Interviewer: The site on this target, a peptidoglycan recognition protein family domain-containing protein, mixes aromatic rings and backbone polar groups on a loop with charged side chains on nearby helices. How does a binder cover the greasy parts while satisfying the polar ones?

The target sequence is: MKEIIIHCAATPNGKHFTAKDIHDWHLERGWSGIGYHYVIRVDGVLEVGRPEYWTGAHAKGHNTGSIAICLIGTDKYNLDQWSILKKLLTKLSAKYIGAKIIGHNEISNKSCPGFDVQEWLQKEFYKKA

The starting minibinder, 66 residues long, is: QNLLRLKYMKQFVARLRELLSQNGVELSTEQLEQFFEYAMLVNEGEKPSSRQIEKLAREIVKHQNQ

A model of the two together, with the target as the first chain:
Amino acid sequence: MKEIIIHCAATPNGKHFTAKDIHDWHLERGWSGIGYHYVIRVDGVLEVGRPEYWTGAHAKGHNTGSIAICLIGTDKYNLDQWSILKKLLTKLSAKYIGAKIIGHNEISNKSCPGFDVQEWLQKEFYKKA
Amino acid sequence: QNLLRLKYMKQFVARLRELLSQNGVELSTEQLEQFFEYAMLVNEGEKPSSRQIEKLAREIVKHQNQ
């Protein structure tokens, strides 16, 4: 496992959606279902989406050897979502030693996930108060 | 409250492991549990049928051979 890639659903901030909603949207796109491995809901629930055994469908040229995490929202997330993201990244980093954590906006011209992931990692993930 | 869901997961894992083993595929319990979560997601929280488990096993075997 080479990369852990953070995405957003590009949904209105604060509006509730689930892994099933994303699964249905991805089916409508012509895919076999949800392309993200994890979904972090506005109500503070972590859902498993696509099994890690299957290659994801979330970033052209980066699907193989990556884990995709989707934050419900566009560019503003609540405290529960941030807390879950930190816990999930801790678990995945321990499981996949050497995997790089990046934002979708670092490997595409899209704004997803709506924040500077490297800046956030330095301020909030690696630097603990 | 989730004891019935845990029972469904254990039954699912056992059946999927059996089907995959018949085709020479061995996955960890954690990997099989993620497939249970995916199957529950697809079924909107309802227990996956035996036919759905069999279809999933065929898809996993096909993916392994690629």

Designer: It approaches mainly with its second and third helices, meeting the target's loop at P51, E52, Y53 and W54 and a target helix at A19, K20 and H23. All structures and effects here are model predictions, untested by experiment. Each variant is made from the best design so far, the incumbent, and compared with it.

Interviewer: What does Y38L do in the binder's second helix?

Designer: It is predicted to weaken binding greatly. The binder's Y38 lies against target H23, P51 and W54, and leucine may be unable to replace that broad ring. The variant has no reliable modelled placement, so its contacts are unknown.

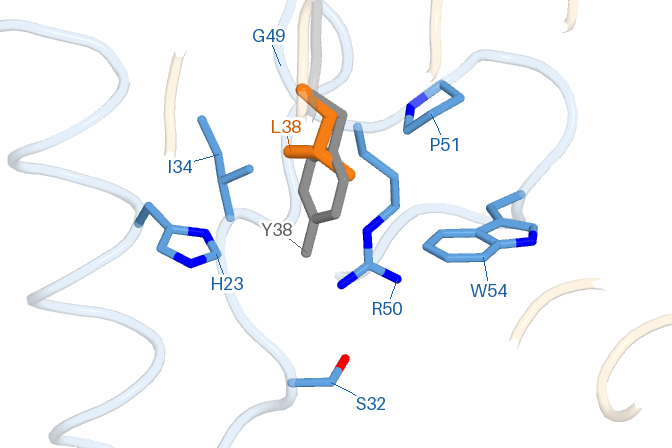
Y38L near target H23, P51 and W54, with the old side chain gray, the new one orange and target residues blue. The close-ups each come from a single predicted structure, whose polar contacts are dashed; a bond that most other predictions lack is treated as absent in the text.

Interviewer: And Q64E, in the third helix?

Designer: Predicted binding is essentially unchanged. Glutamine and glutamate both hydrogen-bond to target Y53, and the added charge brings no apparent benefit. The start remains the incumbent.

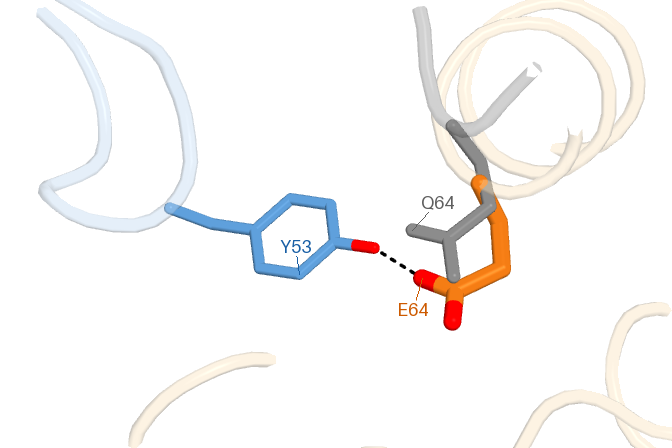
Q64E beside target Y53.

Interviewer: What about L27M together with H63M?

Designer: That variant is a poorer predicted binder. Methionine at binder loop position 27 still touches target Y53. In the third helix, H63 rests on target Y53 and W54, whereas M63 keeps only W54. Losing the ring may matter, but either substitution could be responsible.

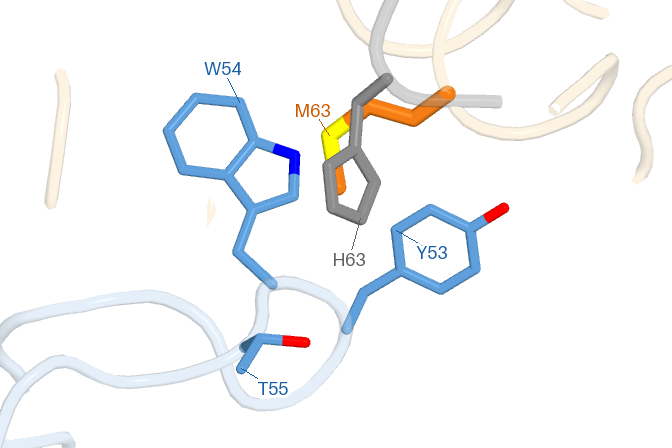
H63M with target Y53, W54 and T55.

Interviewer: How does L27E fare with E44V?

Designer: It is expected to be a much weaker binder, and no dependable bound arrangement emerges. L27E puts a charge where leucine meets target Y53, while E44V, also in a loop, removes the acid that pairs with target K20. Both are plausible costs.

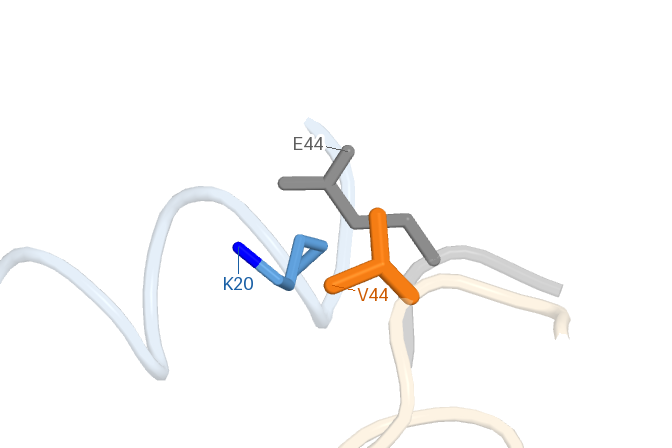
E44V beside target K20.

Interviewer: What happens with E30Q in the second helix?

Designer: Expected binding stays about level. The neutral amide gives up a salt bridge to target K95 and only grazes that lysine and K91, suggesting that the bridge contributes little. E30 stays.

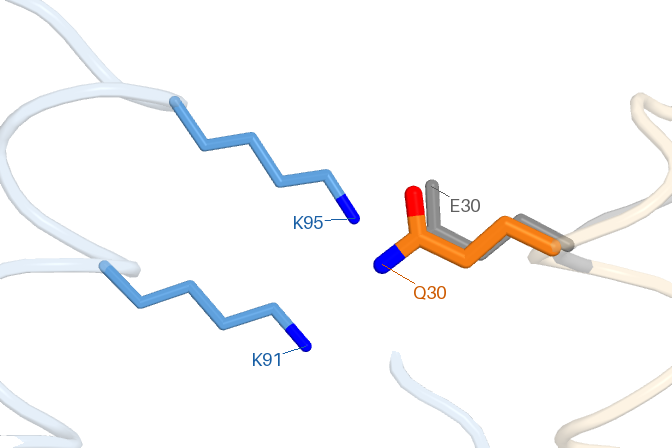
E30Q with target K91 and K95.

Interviewer: And R15K, in the first helix?

Designer: It makes no appreciable difference to predicted binding. Neither side chain has a lasting contact with the target. Binder E30 gains a salt bridge to target K91, without evident benefit, and the start is kept.

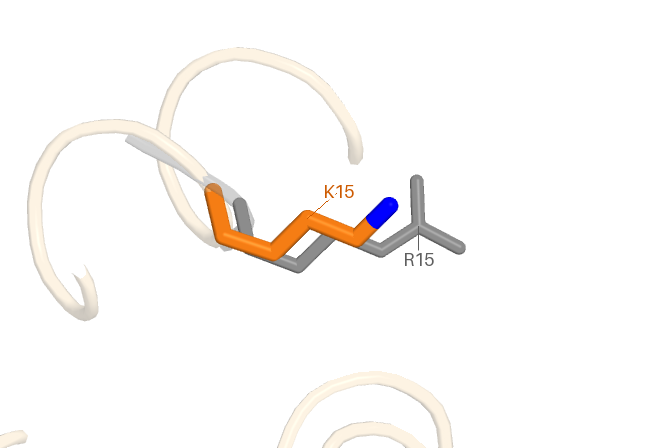
R15K, with no target residue close enough to be drawn.

Interviewer: What does L41M do?

Designer: It is predicted to strengthen binding, and this variant becomes the incumbent. From the second helix, methionine touches the same target residues as leucine: A19, K20 and H23. Elsewhere, binder V42 now meets target H23 and binder E59 meets target W54, although binder E44 loses its salt bridge to K20. The flexible, unbranched side chain may let the surfaces settle together more closely.

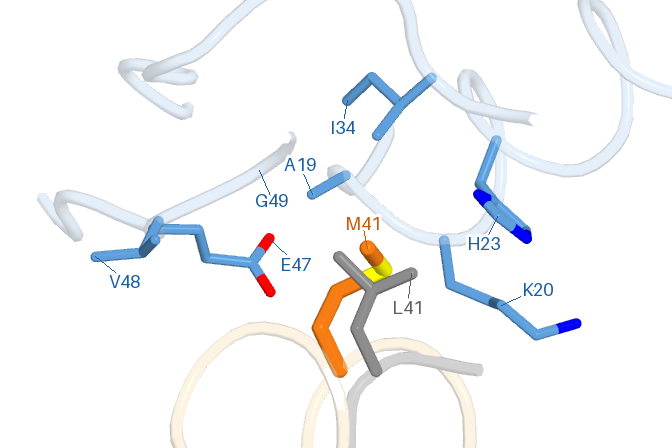
L41M among target residues including A19, K20 and H23.

Interviewer: With M41 in place, what about L27T and V42A?

Designer: Together they make a much poorer predicted binder. Both shrink nonpolar side chains, L27 against target Y53 and V42 against target H23. Lost packing is a reasonable guess, but the variant's position on the target is too uncertain to confirm it.

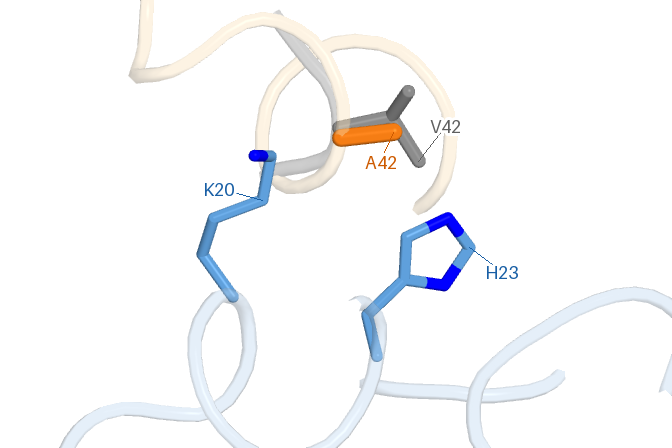
V42A near target K20 and H23.

Interviewer: And Q31V with V42S, both in the second helix?

Designer: This pair is predicted to weaken binding sharply. Position 31 only brushes target Y53 either way, while serine retains little of valine's contact with target H23. Binder E44 comes away from target K20, and binder E59 and I60 from target W54. New contacts made by binder E30 and Y38 apparently do not compensate.

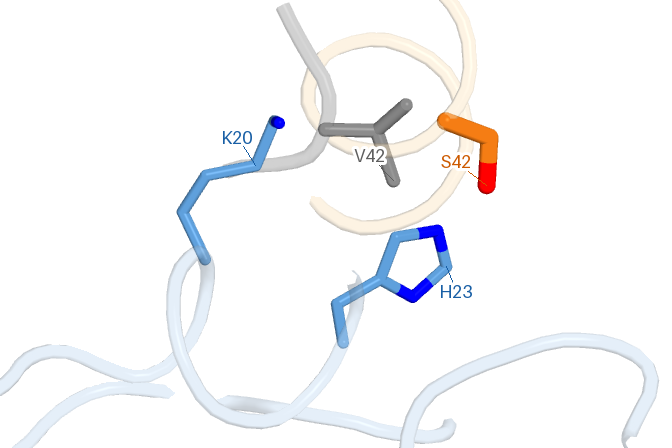
V42S near target K20 and H23.

Interviewer: What about V42T alone?

Designer: Predicted binding is much the same, so V42 stays. Threonine still rests against target H23, and binder E44 regains its salt bridge to target K20. Because threonine shares valine's branched shape, shape may count for more here than strict hydrophobicity.

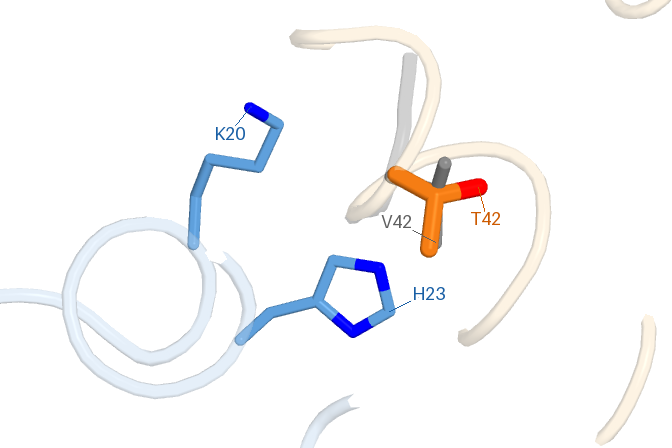
V42T near target K20 and H23.

Interviewer: How do E30D and F35V fare together?

Designer: The variant is expected to be a weaker binder. Aspartate preserves the salt bridge to target K95. F35, in the second helix, spans target P51, Y53 and W54, but valine reaches only Y53. Binder Q34 also loses hydrogen bonds to target Y38 and E52, and binder L56 leaves target W54. The missing ring is a plausible cause, though the pair does not isolate it.

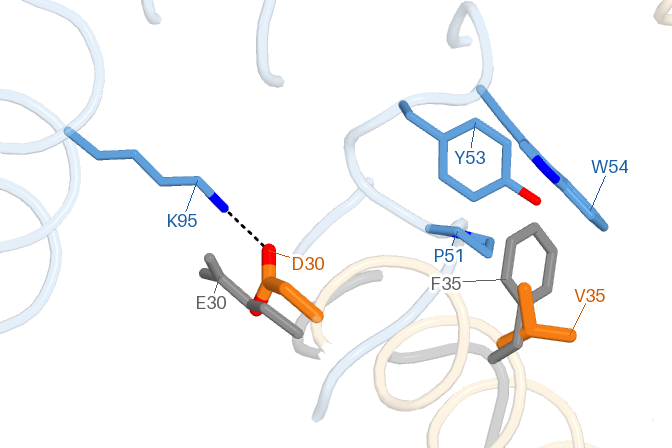
F35V and E30D with target P51, Y53, W54 and K95.

Interviewer: What does H63Y do?

Designer: It gives a better predicted binder and is carried forward. In the incumbent, histidine simply leans on target W54. Tyrosine lies against both Y53 and W54, and hydrogen-bonds to the target backbone at Y53 and T55 and to the T55 side chain. A longer aromatic side chain tipped with a hydroxyl seems to suit a loop offering both rings and polar groups, even though binder E59 loses touch with W54.

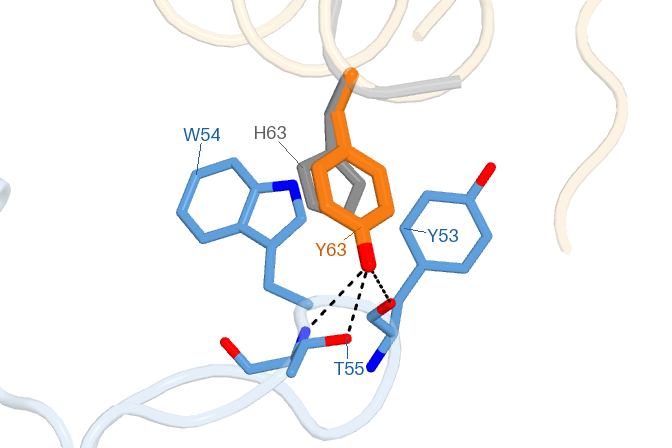
H63Y with target Y53, W54 and T55.

Interviewer: And Q34I, in the second helix?

Designer: That is predicted to weaken binding severely. Glutamine hydrogen-bonds to the target's Y38 and to both the side chain and backbone of target E52. Isoleucine touches target P51, E52 and Y53, but its side chain cannot form those bonds. Binder L27 and Y63 also lose their packing against Y53, and binder Y38 against W54. Nonpolar contact appears a poor exchange for this polar network.

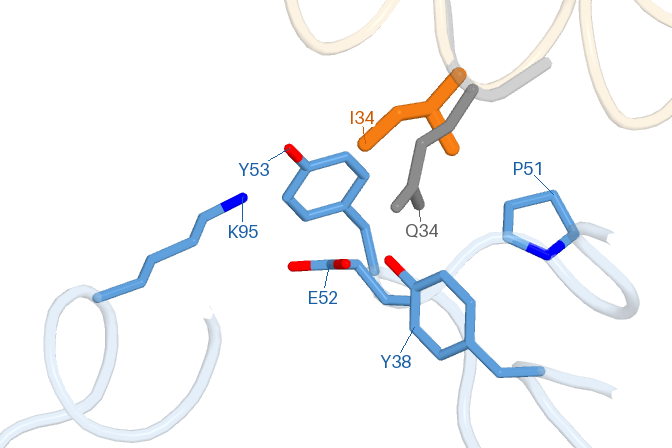
Q34I among target Y38, P51, E52 and Y53.

Interviewer: What about E30D with Y38T?

Designer: The result is a poorer predicted binder. D30 again pairs with target K95. Threonine keeps target P51 and adds a hydrogen bond to the backbone of target G49, but gives up the tyrosine's contacts with H23 and W54. Binder Q34 also loses its bond to the target's E52 side chain. Reduced aromatic coverage would fit both this result and Y38L, although E30D may contribute.

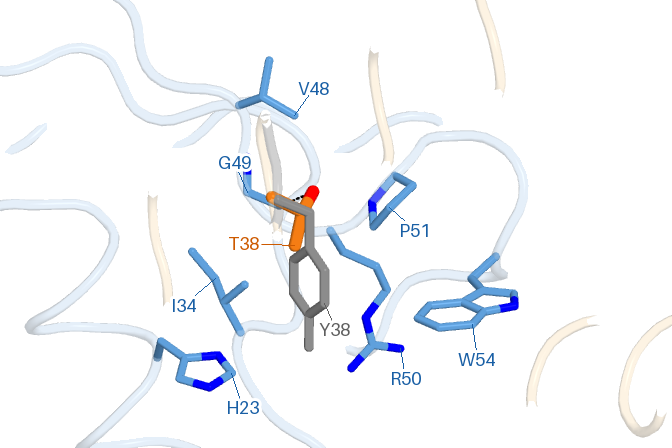
Y38T among target residues including H23, G49, P51 and W54.

Interviewer: And K62D with Q64H, in the third helix?

Designer: This variant is expected to be a stronger binder and becomes the incumbent. Position 62 has no persistent target contact before or after, and histidine hydrogen-bonds to target Y53 as glutamine does. The contacts do not explain the gain, and neither substitution can take the credit alone.

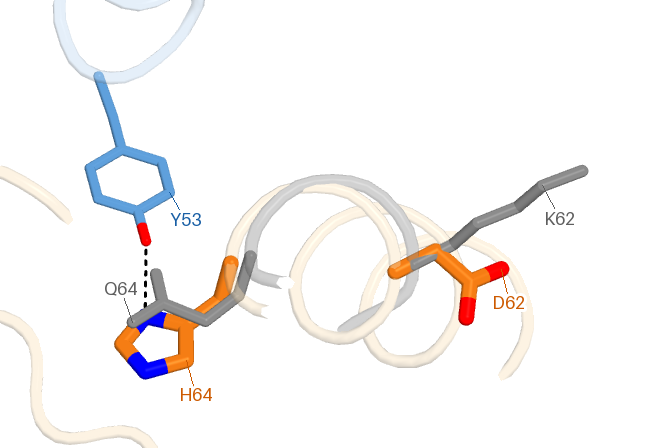
Q64H and K62D with target Y53.

Interviewer: What happens with Q34Y?

Designer: It is a far poorer predicted binder. Tyrosine keeps a hydrogen bond to target Y38 and touches target V48, but loses glutamine's contacts with E52. Isoleucine also lacks the hydrogen bonds to E52, which suggests that the amide's reach and bonding geometry matter here.

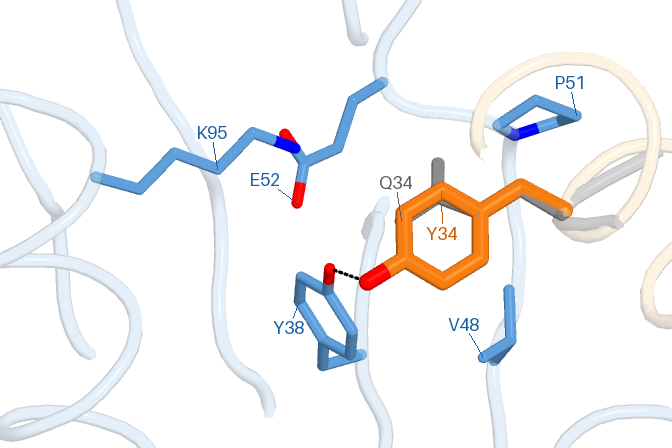
Q34Y among target Y38, V48, P51 and E52.

Interviewer: How about F35L?

Designer: Leucine is predicted to weaken binding greatly. It touches target P51 but loses the phenylalanine's contacts with Y53 and W54. Hydrogen bonds from binder Y63 to the target's T55 side chain and from binder H64 to target Y53 disappear too. As with valine, being hydrophobic seems insufficient without the ring's breadth.

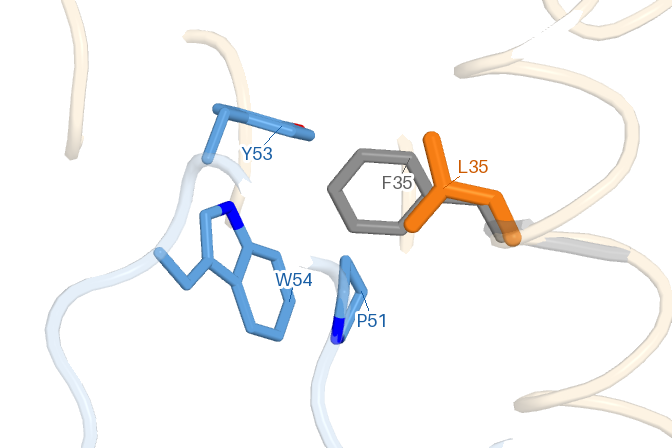
F35L with target P51, Y53 and W54.

Interviewer: And I60F, in the third helix?

Designer: That variant is expected to be a much weaker binder. Isoleucine sits against target Y53 and W54, while phenylalanine keeps only W54. Despite some new contacts elsewhere, binder F35 loses target Y53, binder Y38 loses target W54, and binder Q34 loses its hydrogen bond to target Y38. The larger side chain probably disturbs the fit of its neighbours.

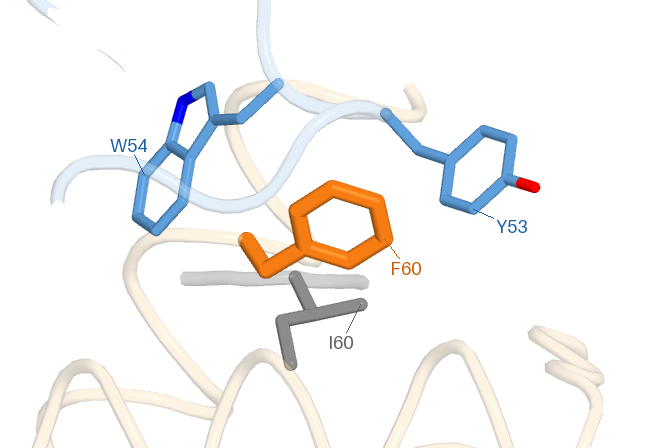
I60F beside target Y53 and W54.

Interviewer: Which design is best overall?

Designer: The one carrying L41M, K62D, H63Y and Q64H. It is a far better predicted binder than the start, with a confidently modelled interface.

Its sequence is: QNLLRLKYMKQFVARLRELLSQNGVELSTEQLEQFFEYAMMVNEGEKPSSRQIEKLAREIVDYHNQ

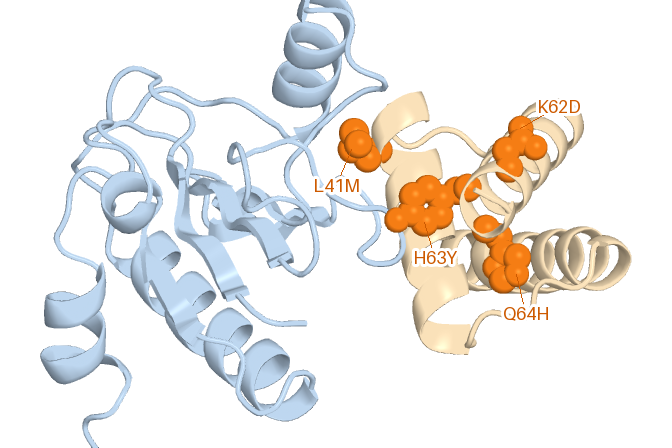
The whole final complex, with the target pale blue, the binder pale orange and side chains that differ from the start as orange spheres.

Interviewer: So what does this target want from a binder?

Designer: The predictions favor aromatic rings at binder positions 35 and 38, covering the target's P51, Y53 and W54 and reaching to H23. They favor glutamine at 34 for hydrogen bonds to target Y38 and E52, and tyrosine at 63 to combine ring packing with bonds to the loop's backbone. Against the target helix, they prefer methionine to leucine at 41 and accept a branched valine or threonine at 42.

Binder L27, L56 and I60 complete the nonpolar surface around target Y53 and W54, though L27 is changed only in pairs and L56 never. D62 and H64 are favored as a pair, while the charge at 30 looks dispensable. The predictions argue against trading the rings at 35 and 38 for smaller side chains, replacing the amide at 34 with isoleucine or tyrosine, or crowding position 60 with a ring.